The site on the endoribonuclease YbeY from Lactobacillus helveticus posed a mixed chemical problem. An exposed strand edge offered backbone hydrogen bonds, but around it aromatic and aliphatic patches lay among many acidic side chains. A binder had to cover the greasy surfaces while leaving the neighbouring charges paired or solvated.

Target sequence: MDPIDVTYHDEVGFLDDKNRNWQDWIMKLLLLAKKEIGKDNNLEMSINFVDEDRSHEINLKYRDKDRPTDVISFAIEDGEDAIDLSVFEDDPDFQEDIGDLFMCPSVIKRHSKEYGTGFDREFGYTVVHGFLHLNGYDHIKPDEAKEMFGIQGKVLEECGLPLYPDQLDEGRGK

Starting minibinder, 63 residues: MKLSELSPAQREVLARLLSGELRQVSGVRRIRELAILGYEIKVYDQDPESREQERREFYGIPR

Modelled complex:
Amino acid sequence: MDPIDVTYHDEVGFLDDKNRNWQDWIMKLLLLAKKEIGKDNNLEMSINFVDEDRSHEINLKYRDKDRPTDVISFAIEDGEDAIDLSVFEDDPDFQEDIGDLFMCPSVIKRHSKEYGTGFDREFGYTVVHGFLHLNGYDHIKPDEAKEMFGIQGKVLEECGLPLYPDQLDEGRGK
Amino acid sequence: MKLSELSPAQREVLARLLSGELRQVSGVRRIRELAILGYEIKVYDQDPESREQERREFYGIPR
Repeated sequence: MDPIDVTYHDEVGFLDDKNRNWQDWIMKLLLLAKKEIGKDNNLEMSINFVDEDRSHEINLKYRDKDRPTDVISFAIEDGEDAIDLSVFEDDPDFQEDIGDLFMCPSVIKRHSKEYGTGFDREFGYTVVHGFLHLNGYDHIKPDEAKEMFGIQGKVLEECGLPLYPDQLDEGRGK
Repeated sequence: MKLSELSPAQREVLARLLSGELRQVSGVRRIRELAILGYEIKVYDQDPESREQERREFYGIPR
């Protein structure tokens, strides 16, 4: 059983790339992020690839933001009335459902040009960022942001995606 | 909430959750079903202020 079971809903044909297995690369990113946050239990989630109109609609409805965006994360949290599933946690086939990502590749591409990061760096950032949100990370407070952004940077570096030549020349050895 | 307290509708949703069947439904519909089981959904968006914060901390302003 995979440590993270990802279900894909691809409305735009992003995964139909004959030159690249995006699902394998996404799994590499997610497994590194999962290891970095120390999460030991099996997880399940979905990734939905949508166009800008669909991203805009979702963002407006659920965030009251009248614009498309690169990713919207729907994180599942326990409410006061949530069913107690602890009886299933000892089952080796049990998977915690952490929620859904809605990713918009065209917005990601636009942002990669605006930020100068390149598509692979921006896409990988976006996947990891959304995954961390699904696991309860946030960046509202400075300490939280530092931790979350630090995890993102480490995972991307391990995947060979340093941001700029200055990062390539740093050497880590001060 | 305990398993013995579930309504018939809640038991049906739980069965779909445990079987992985619920995951095959598109995400927005899935969210409605999870709410029947009492889960809450927190929704995140990346806004410009957050990206500016990241630029300062990771794109090397002090570097």

In the starting model, the binder's only strand, residues 39 to 45, paired with target residues S73 to E77. Its first two helices lay against the target's I83, F88, F74 and I76, and its third against the target's Y115, Y125 and F149. All structures and effects on binding were computed, with none measured experimentally. Each candidate carried binder mutations made on the best design so far, called the reference, and was compared with it.

## Candidate 1

R23N+G38S+D45N+E54V decreased predicted affinity. In the reference, binder R23 formed salt bridges with target D5 and E44, binder D45 paired with target R67, and binder E54 hydrogen-bonded to target Y125. Removing those charges may have been costly, but the candidate could not be placed reliably, so its contacts offered no explanation.

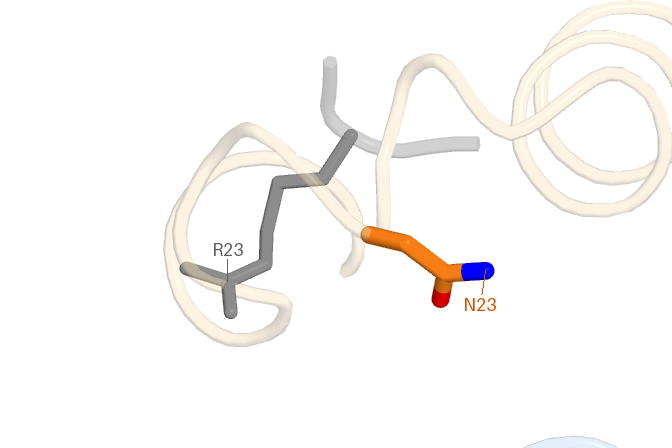
R23N with the old binder laid onto the new pose, the old side chain gray and the new one orange; target residues, blue in close-ups, were too distant to draw here. The close-ups each come from a single predicted structure, whose polar contacts are dashed; the description keeps to bonds found in a majority of the models.

## Candidate 2

With Y44R+R63Q, predicted affinity stayed about the same. Arginine at binder position 44 kept the backbone pairing with target S73 and traded tyrosine's packing against target S73 and A75 for a salt bridge to D138, perhaps an even exchange. The binder's last residue had no lasting contact in either form.

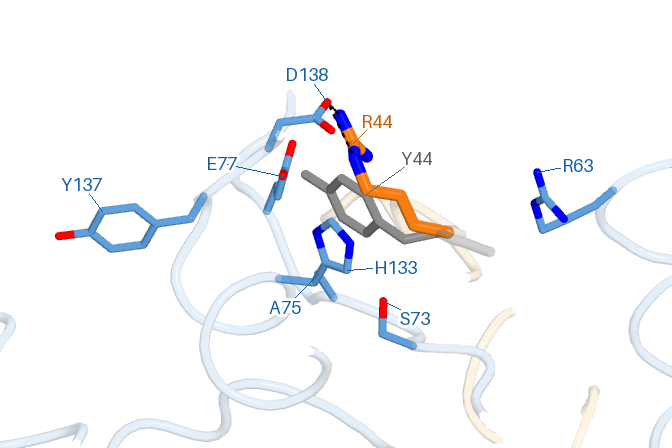
Y44R beside target S73, A75, H133 and D138.

## Candidate 3

G27I+Y44R produced a large increase in predicted affinity and became the reference. Where glycine had only grazed the surface, binder I27 settled against target Y62, F74 and F102, while binder R44 bridged to target E77 and D138. Since Y44R had brought no gain in candidate 2, covering the aromatic patch seemed the likelier cause, although G27I was not tested alone.

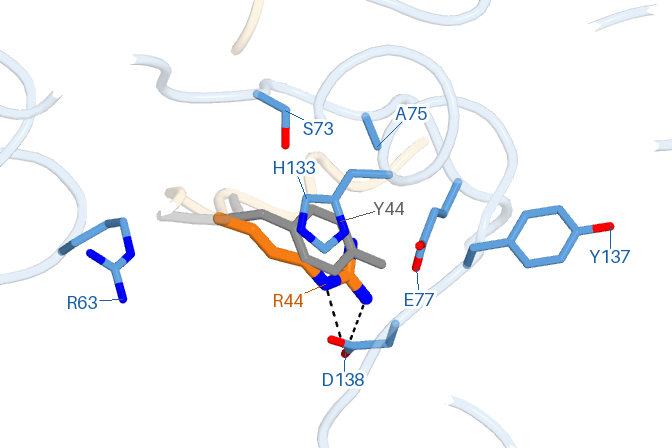
Y44R among target S73, E77, H133 and D138.

## Candidate 4

Predicted affinity was essentially unchanged by M1K+K42Y+Q53F+I61R. Binder positions 1 and 42 kept their backbone hydrogen bonds, which plausibly explained their tolerance of new side chains. Binder F53 gained contact with target A145 but gave up glutamine's hydrogen bond to the target's H139 backbone, and binder R61 found no stable partner.

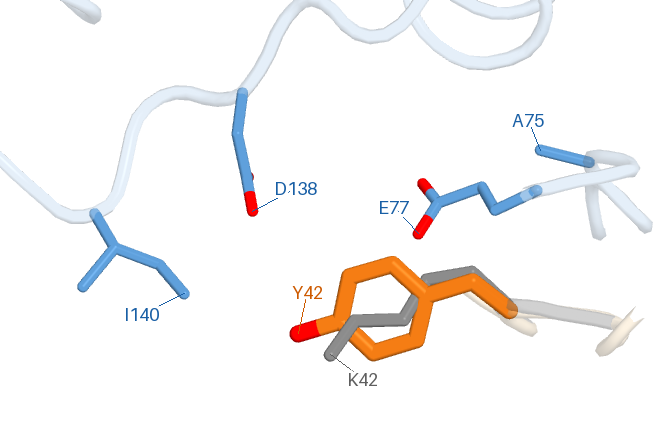
K42Y near target A75, E77, D138 and I140.

## Candidate 5

G38L+I41D+E57Y+F58M sharply decreased predicted affinity, and no dependable binding arrangement emerged. Binder I41 had rested on target F74 and I76, where a carboxylate would probably be costly to bury. The candidate also replaced a flexible glycine before the strand and a ring that met target F149 and L163, so no single mutation could be blamed.

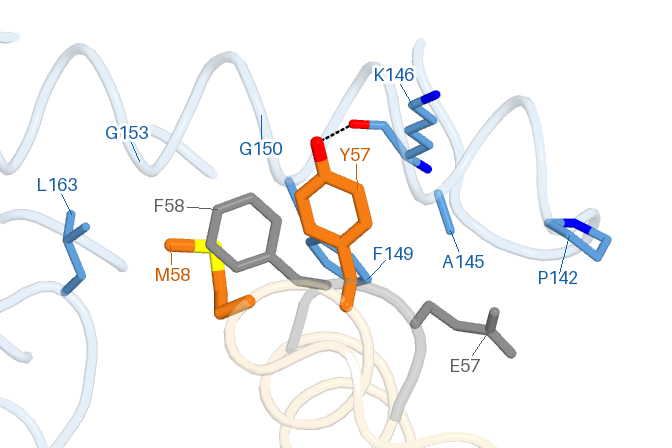
F58M and E57Y with target A145, K146, F149 and L163.

## Candidate 6

L3I+R32A+R44Y+E57D left predicted affinity about level. Restoring tyrosine at binder position 44 exchanged the salt bridges to target E77 and D138 for packing against S73 and A75, again suggesting that either residue could serve. Binder position 3 shifted from target V87 to I83, while binder A32 and D57 did not engage the target.

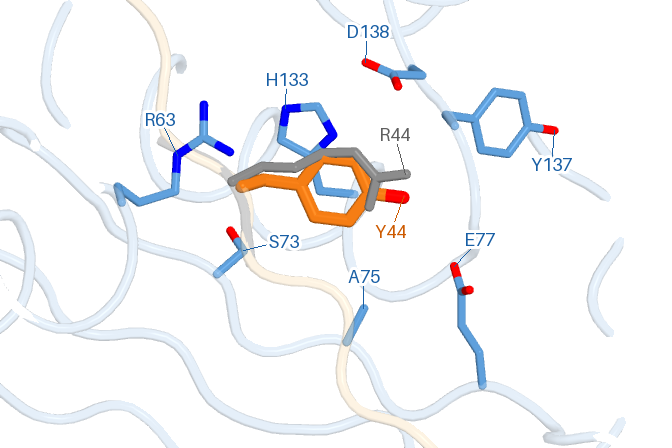
R44Y beside target S73, A75, E77 and D138.

## Candidate 7

A slight increase in predicted affinity followed L3I+D45A, and both mutations were carried forward. Binder I3 touched target I83 and F88 instead of V87 and F88. Binder A45 stayed against target R63 and I72 but lost aspartate's salt bridges to target R63 and R67 and its hydrogen bond to N59. Those polar bonds may have barely repaid the cost of desolvation, though neither mutation was isolated.

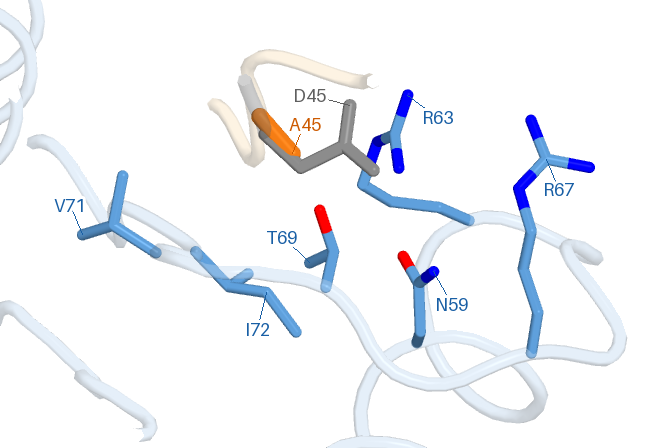
D45A among target N59, R63, R67 and I72.

## Candidate 8

Predicted affinity decreased steeply with L14I+R23S+Y39N+I61K. Binder S23 lacked arginine's salt bridges to target D5 and E44, and binder N39 lost the ring's contacts with target A82 and I83. The binder's M1 also lost its backbone pairing with that loop. Together these losses apparently outweighed broader packing by binder I14 and a new salt bridge from binder K61 to target D166.

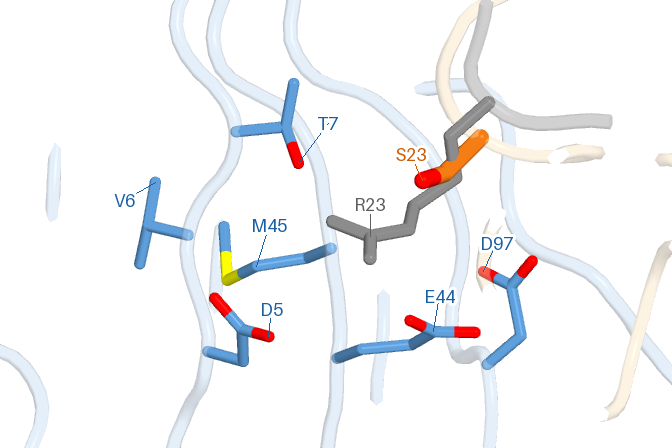
R23S with target D5, T7, E44 and M45.

## Candidate 9

V25P+E40K lowered predicted affinity. Binder K40 preserved the backbone bond to target E77, and binder P25 only brushed the surface. Nearby, binder R23 lost its hold on target H9 and M45, and binder I31 left target F74. Proline may have distorted the loop leading into the second helix, although the pair did not establish this.

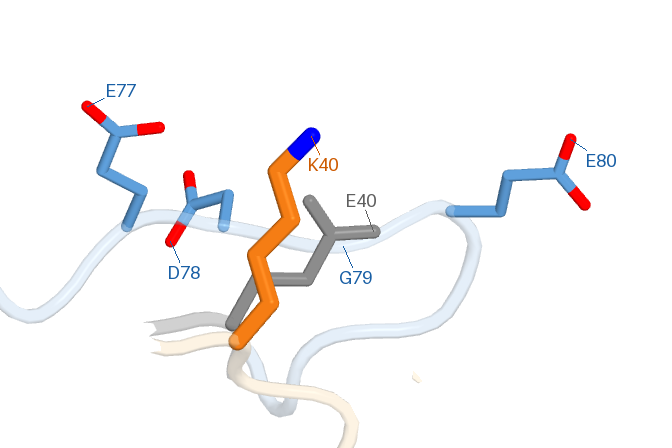
E40K alongside target E77, D78, G79 and E80.

## Candidate 10

E40R+A45W made no appreciable difference to predicted affinity. Binder R40 reproduced glutamate's contacts with target E77 and G79. Binder W45 spread across target N59, R63, K65, R67 and T69, but covering such a polar surface probably offered little hydrophobic reward.

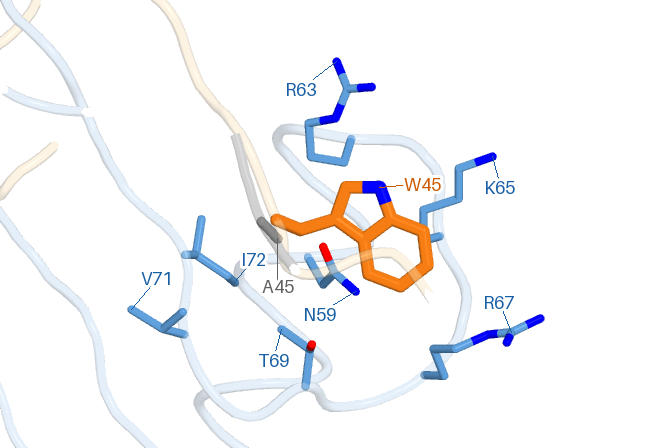
A45W with target N59, R63, K65, R67 and T69.

## Candidate 11

L17Y+R29A+E40K+R55L slightly increased predicted affinity and became the reference. Binder Y17 reached target L85 and hydrogen-bonded to the target's D97 backbone, while binder L55 met target Y115, which arginine had not engaged. Binder K40 lay along target E77, D78 and G79, an acidic stretch suited to its charge, and binder A29 made no lasting contact. The gain could not be apportioned, particularly as E40K had also been part of the decrease in candidate 9.

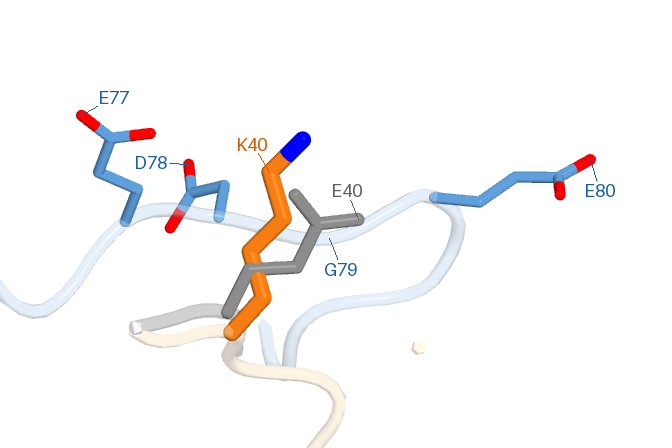
E40K beside target E77, D78, G79 and E80.

## Candidate 12

With I41Y+R44Q, predicted affinity decreased. Binder Q44 hydrogen-bonded to target D138 but could not reproduce arginine's salt bridges. Binder Y41 remained on target F74 and I76 and added a hydrogen bond to D100. Uncharged tyrosine had been tolerated at position 44, so lost charge alone seemed insufficient: glutamine may have lacked compensating packing, or the larger ring at 41 may have fitted less well.

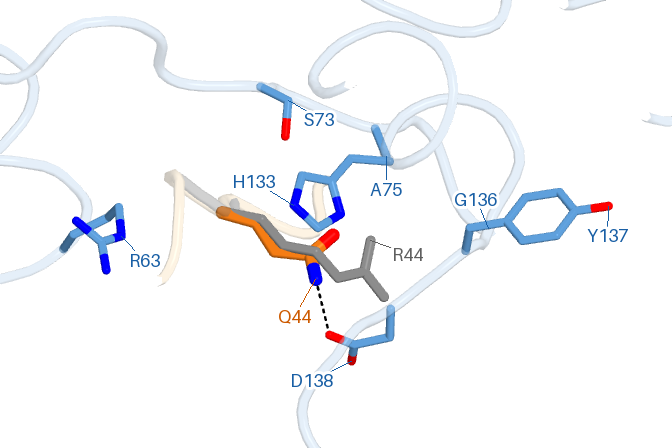
R44Q near target S73, H133 and D138.

## Candidate 13

Predicted affinity held roughly steady after E54I+Y59Q. Binder I54 retained contact with target F149 but lost the hydrogen bonds to Y125 and Q152. Binder Q59 left target G153 and L163 for the backbone of Y115. These third-helix contacts therefore appeared replaceable.

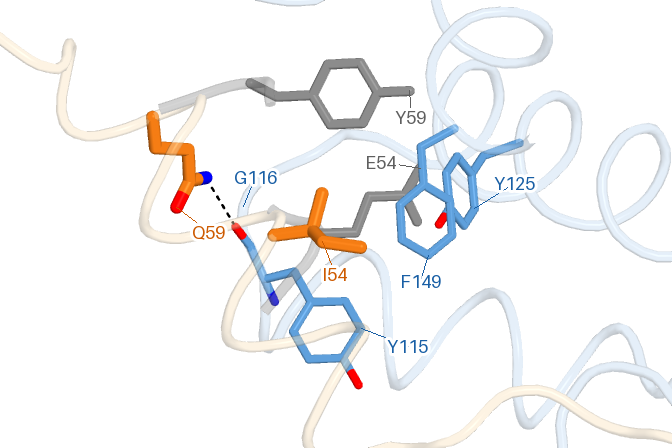
Y59Q and E54I with target Y115, G116, Y125 and F149, the old binder laid onto the new pose.

## Candidate 14

P48Y+Y59I had little effect on predicted affinity. Binder Y48 gained packing against target Y115, while binder I59 met target R172 in place of G153 and L163. Gain and loss may have cancelled, or neither position contributed much.

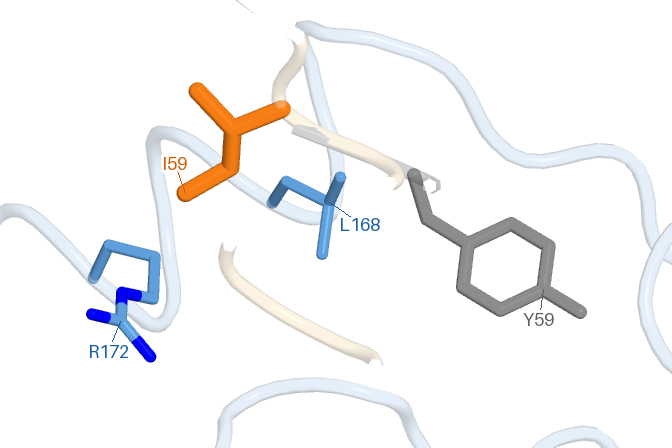
Y59I with target L168 and R172, the old binder laid onto the new pose.

## Candidate 15

A large decrease in predicted affinity came with R23D+I27M. Binder D23 lost arginine's network and put a negative charge near target E44 and D97. Binder M27 kept target F74 and gained Y62, but left D100 and F102. Lost pairing and repulsion at position 23 offered a plausible reading, consistent with candidate 8, though methionine may have contributed.

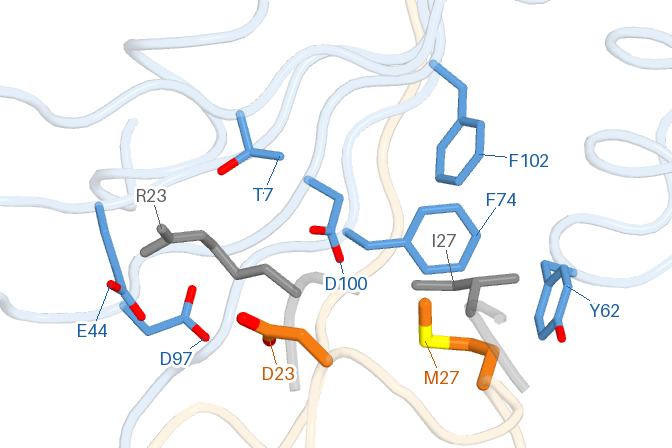
R23D and I27M with target E44, Y62, F74, D97 and F102.

## Candidate 16

A45W+P48D decreased predicted affinity. This time binder W45 touched only target R63, without alanine's contact with I72, and binder D48 merely skimmed target H111 and Y115. Tryptophan had been tolerated in candidate 10, so the aspartate or the changed background may have mattered; the contacts did not settle it.

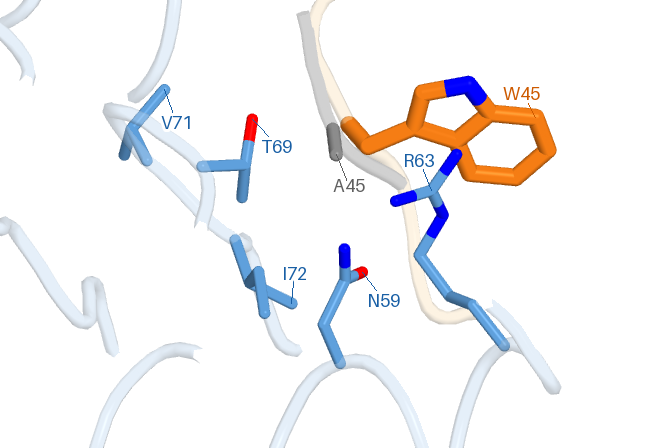
A45W near target N59, R63, T69 and I72.

## Candidate 17

For R23K+Q46N+R51Y+I61F, predicted affinity was comparable to the reference. Binder K23 kept the salt bridge to target E44 and hydrogen bonds to T7 and H9, suggesting that another long cation could stand in for arginine. Binder N46 bonded to target D70, V71 and H129. Binder Y51 moved to target I140, giving up the E122 salt bridge, and binder F61 met target K146 and F149.

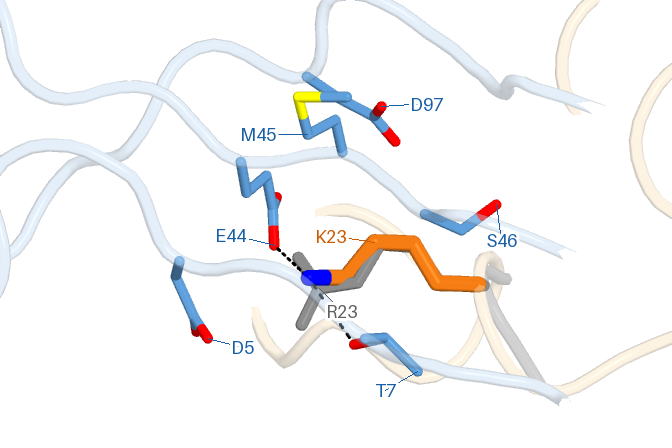
R23K among target D5, T7, E44 and M45.

## Candidate 18

Q46N+S50E scarcely moved predicted affinity. The shorter amide of binder N46 hydrogen-bonded to target D70, Y125 and H129, whereas binder E50 lost serine's bond to target H139. Rearranging these polar contacts apparently brought no net benefit.

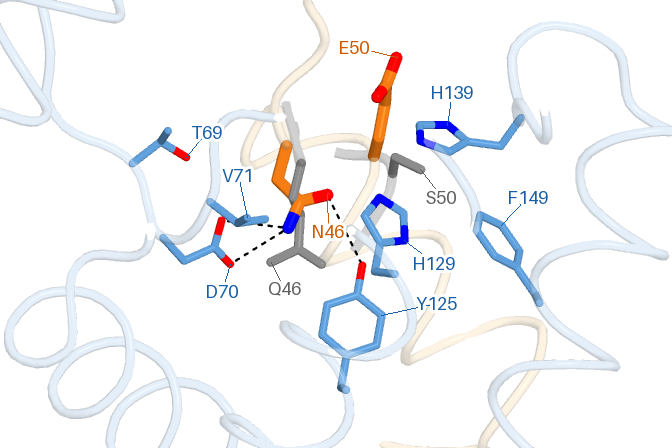
Q46N and S50E with target D70, Y125, H129 and H139.

## Candidate 19

Predicted affinity remained much the same with K42L+Q46N. Binder L42 kept the backbone bond to target A75 and the contact with E77, as lysine and tyrosine had, implying that the main chain mattered most here. Binder N46 found hydrogen-bond partners in target T69, D70, V71 and Y125.

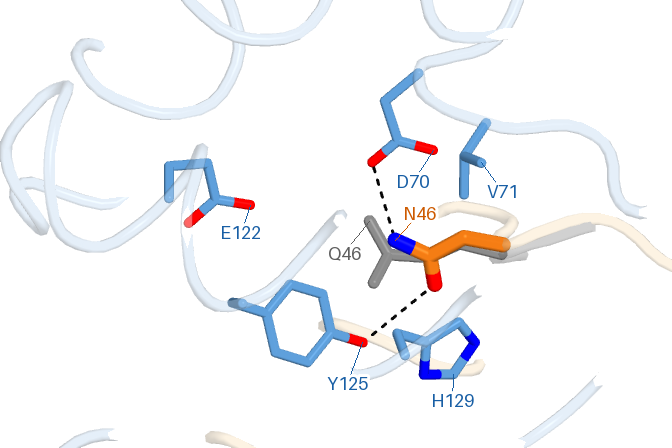
Q46N beside target D70, V71, Y125 and H129.

## The resulting design

Candidate 11 was the best overall, carrying L3I+L17Y+G27I+R29A+E40K+Y44R+D45A+R55L. Its predicted affinity was far higher than that of the starting design, although the modelled interface was only moderately confident.

Final sequence: MKISELSPAQREVLARYLSGELRQVSIVARIRELAILGYKIKVRAQDPESREQELREFYGIPR

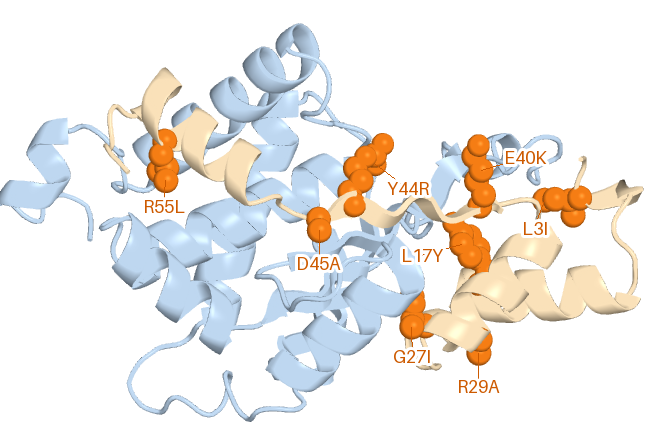
The whole final complex, with the target pale blue, the binder pale orange and side chains that differ from the start as orange spheres.

The predictions favored a binder strand paired with target S73 to E77 through the backbone of positions 40, 42 and 44, with hydrophobic side chains alongside. Binder I27, I31, I41 and V43 covered the patch around target F74, and the only large gain came when isoleucine replaced glycine at 27, together with Y44R. Binder I3, L14, Y17, L18 and Y39 supplied nonpolar surface for target I83, L85 and F88.

At the acidic borders, the predictions favored arginine or lysine at binder position 23, facing target E44, and either a salt-bridging arginine or a well-packed tyrosine at 44, facing target D138. Alanine sufficed at binder position 45, either amide side chain suited 46, and position 42 and much of the third helix tolerated variety.

The changes to avoid, each seen only in combination, were serine or aspartate at binder position 23, proline at 25, asparagine at 39, and replacement of the binder's G38 or I41. Glutamine at 44, methionine at 27 and aspartate at 48 also appeared only in candidates with lower predicted affinity. Overall, the predictions favored keeping the hydrophobic centre covered and the cation at 23 in place over adding contacts at the rim.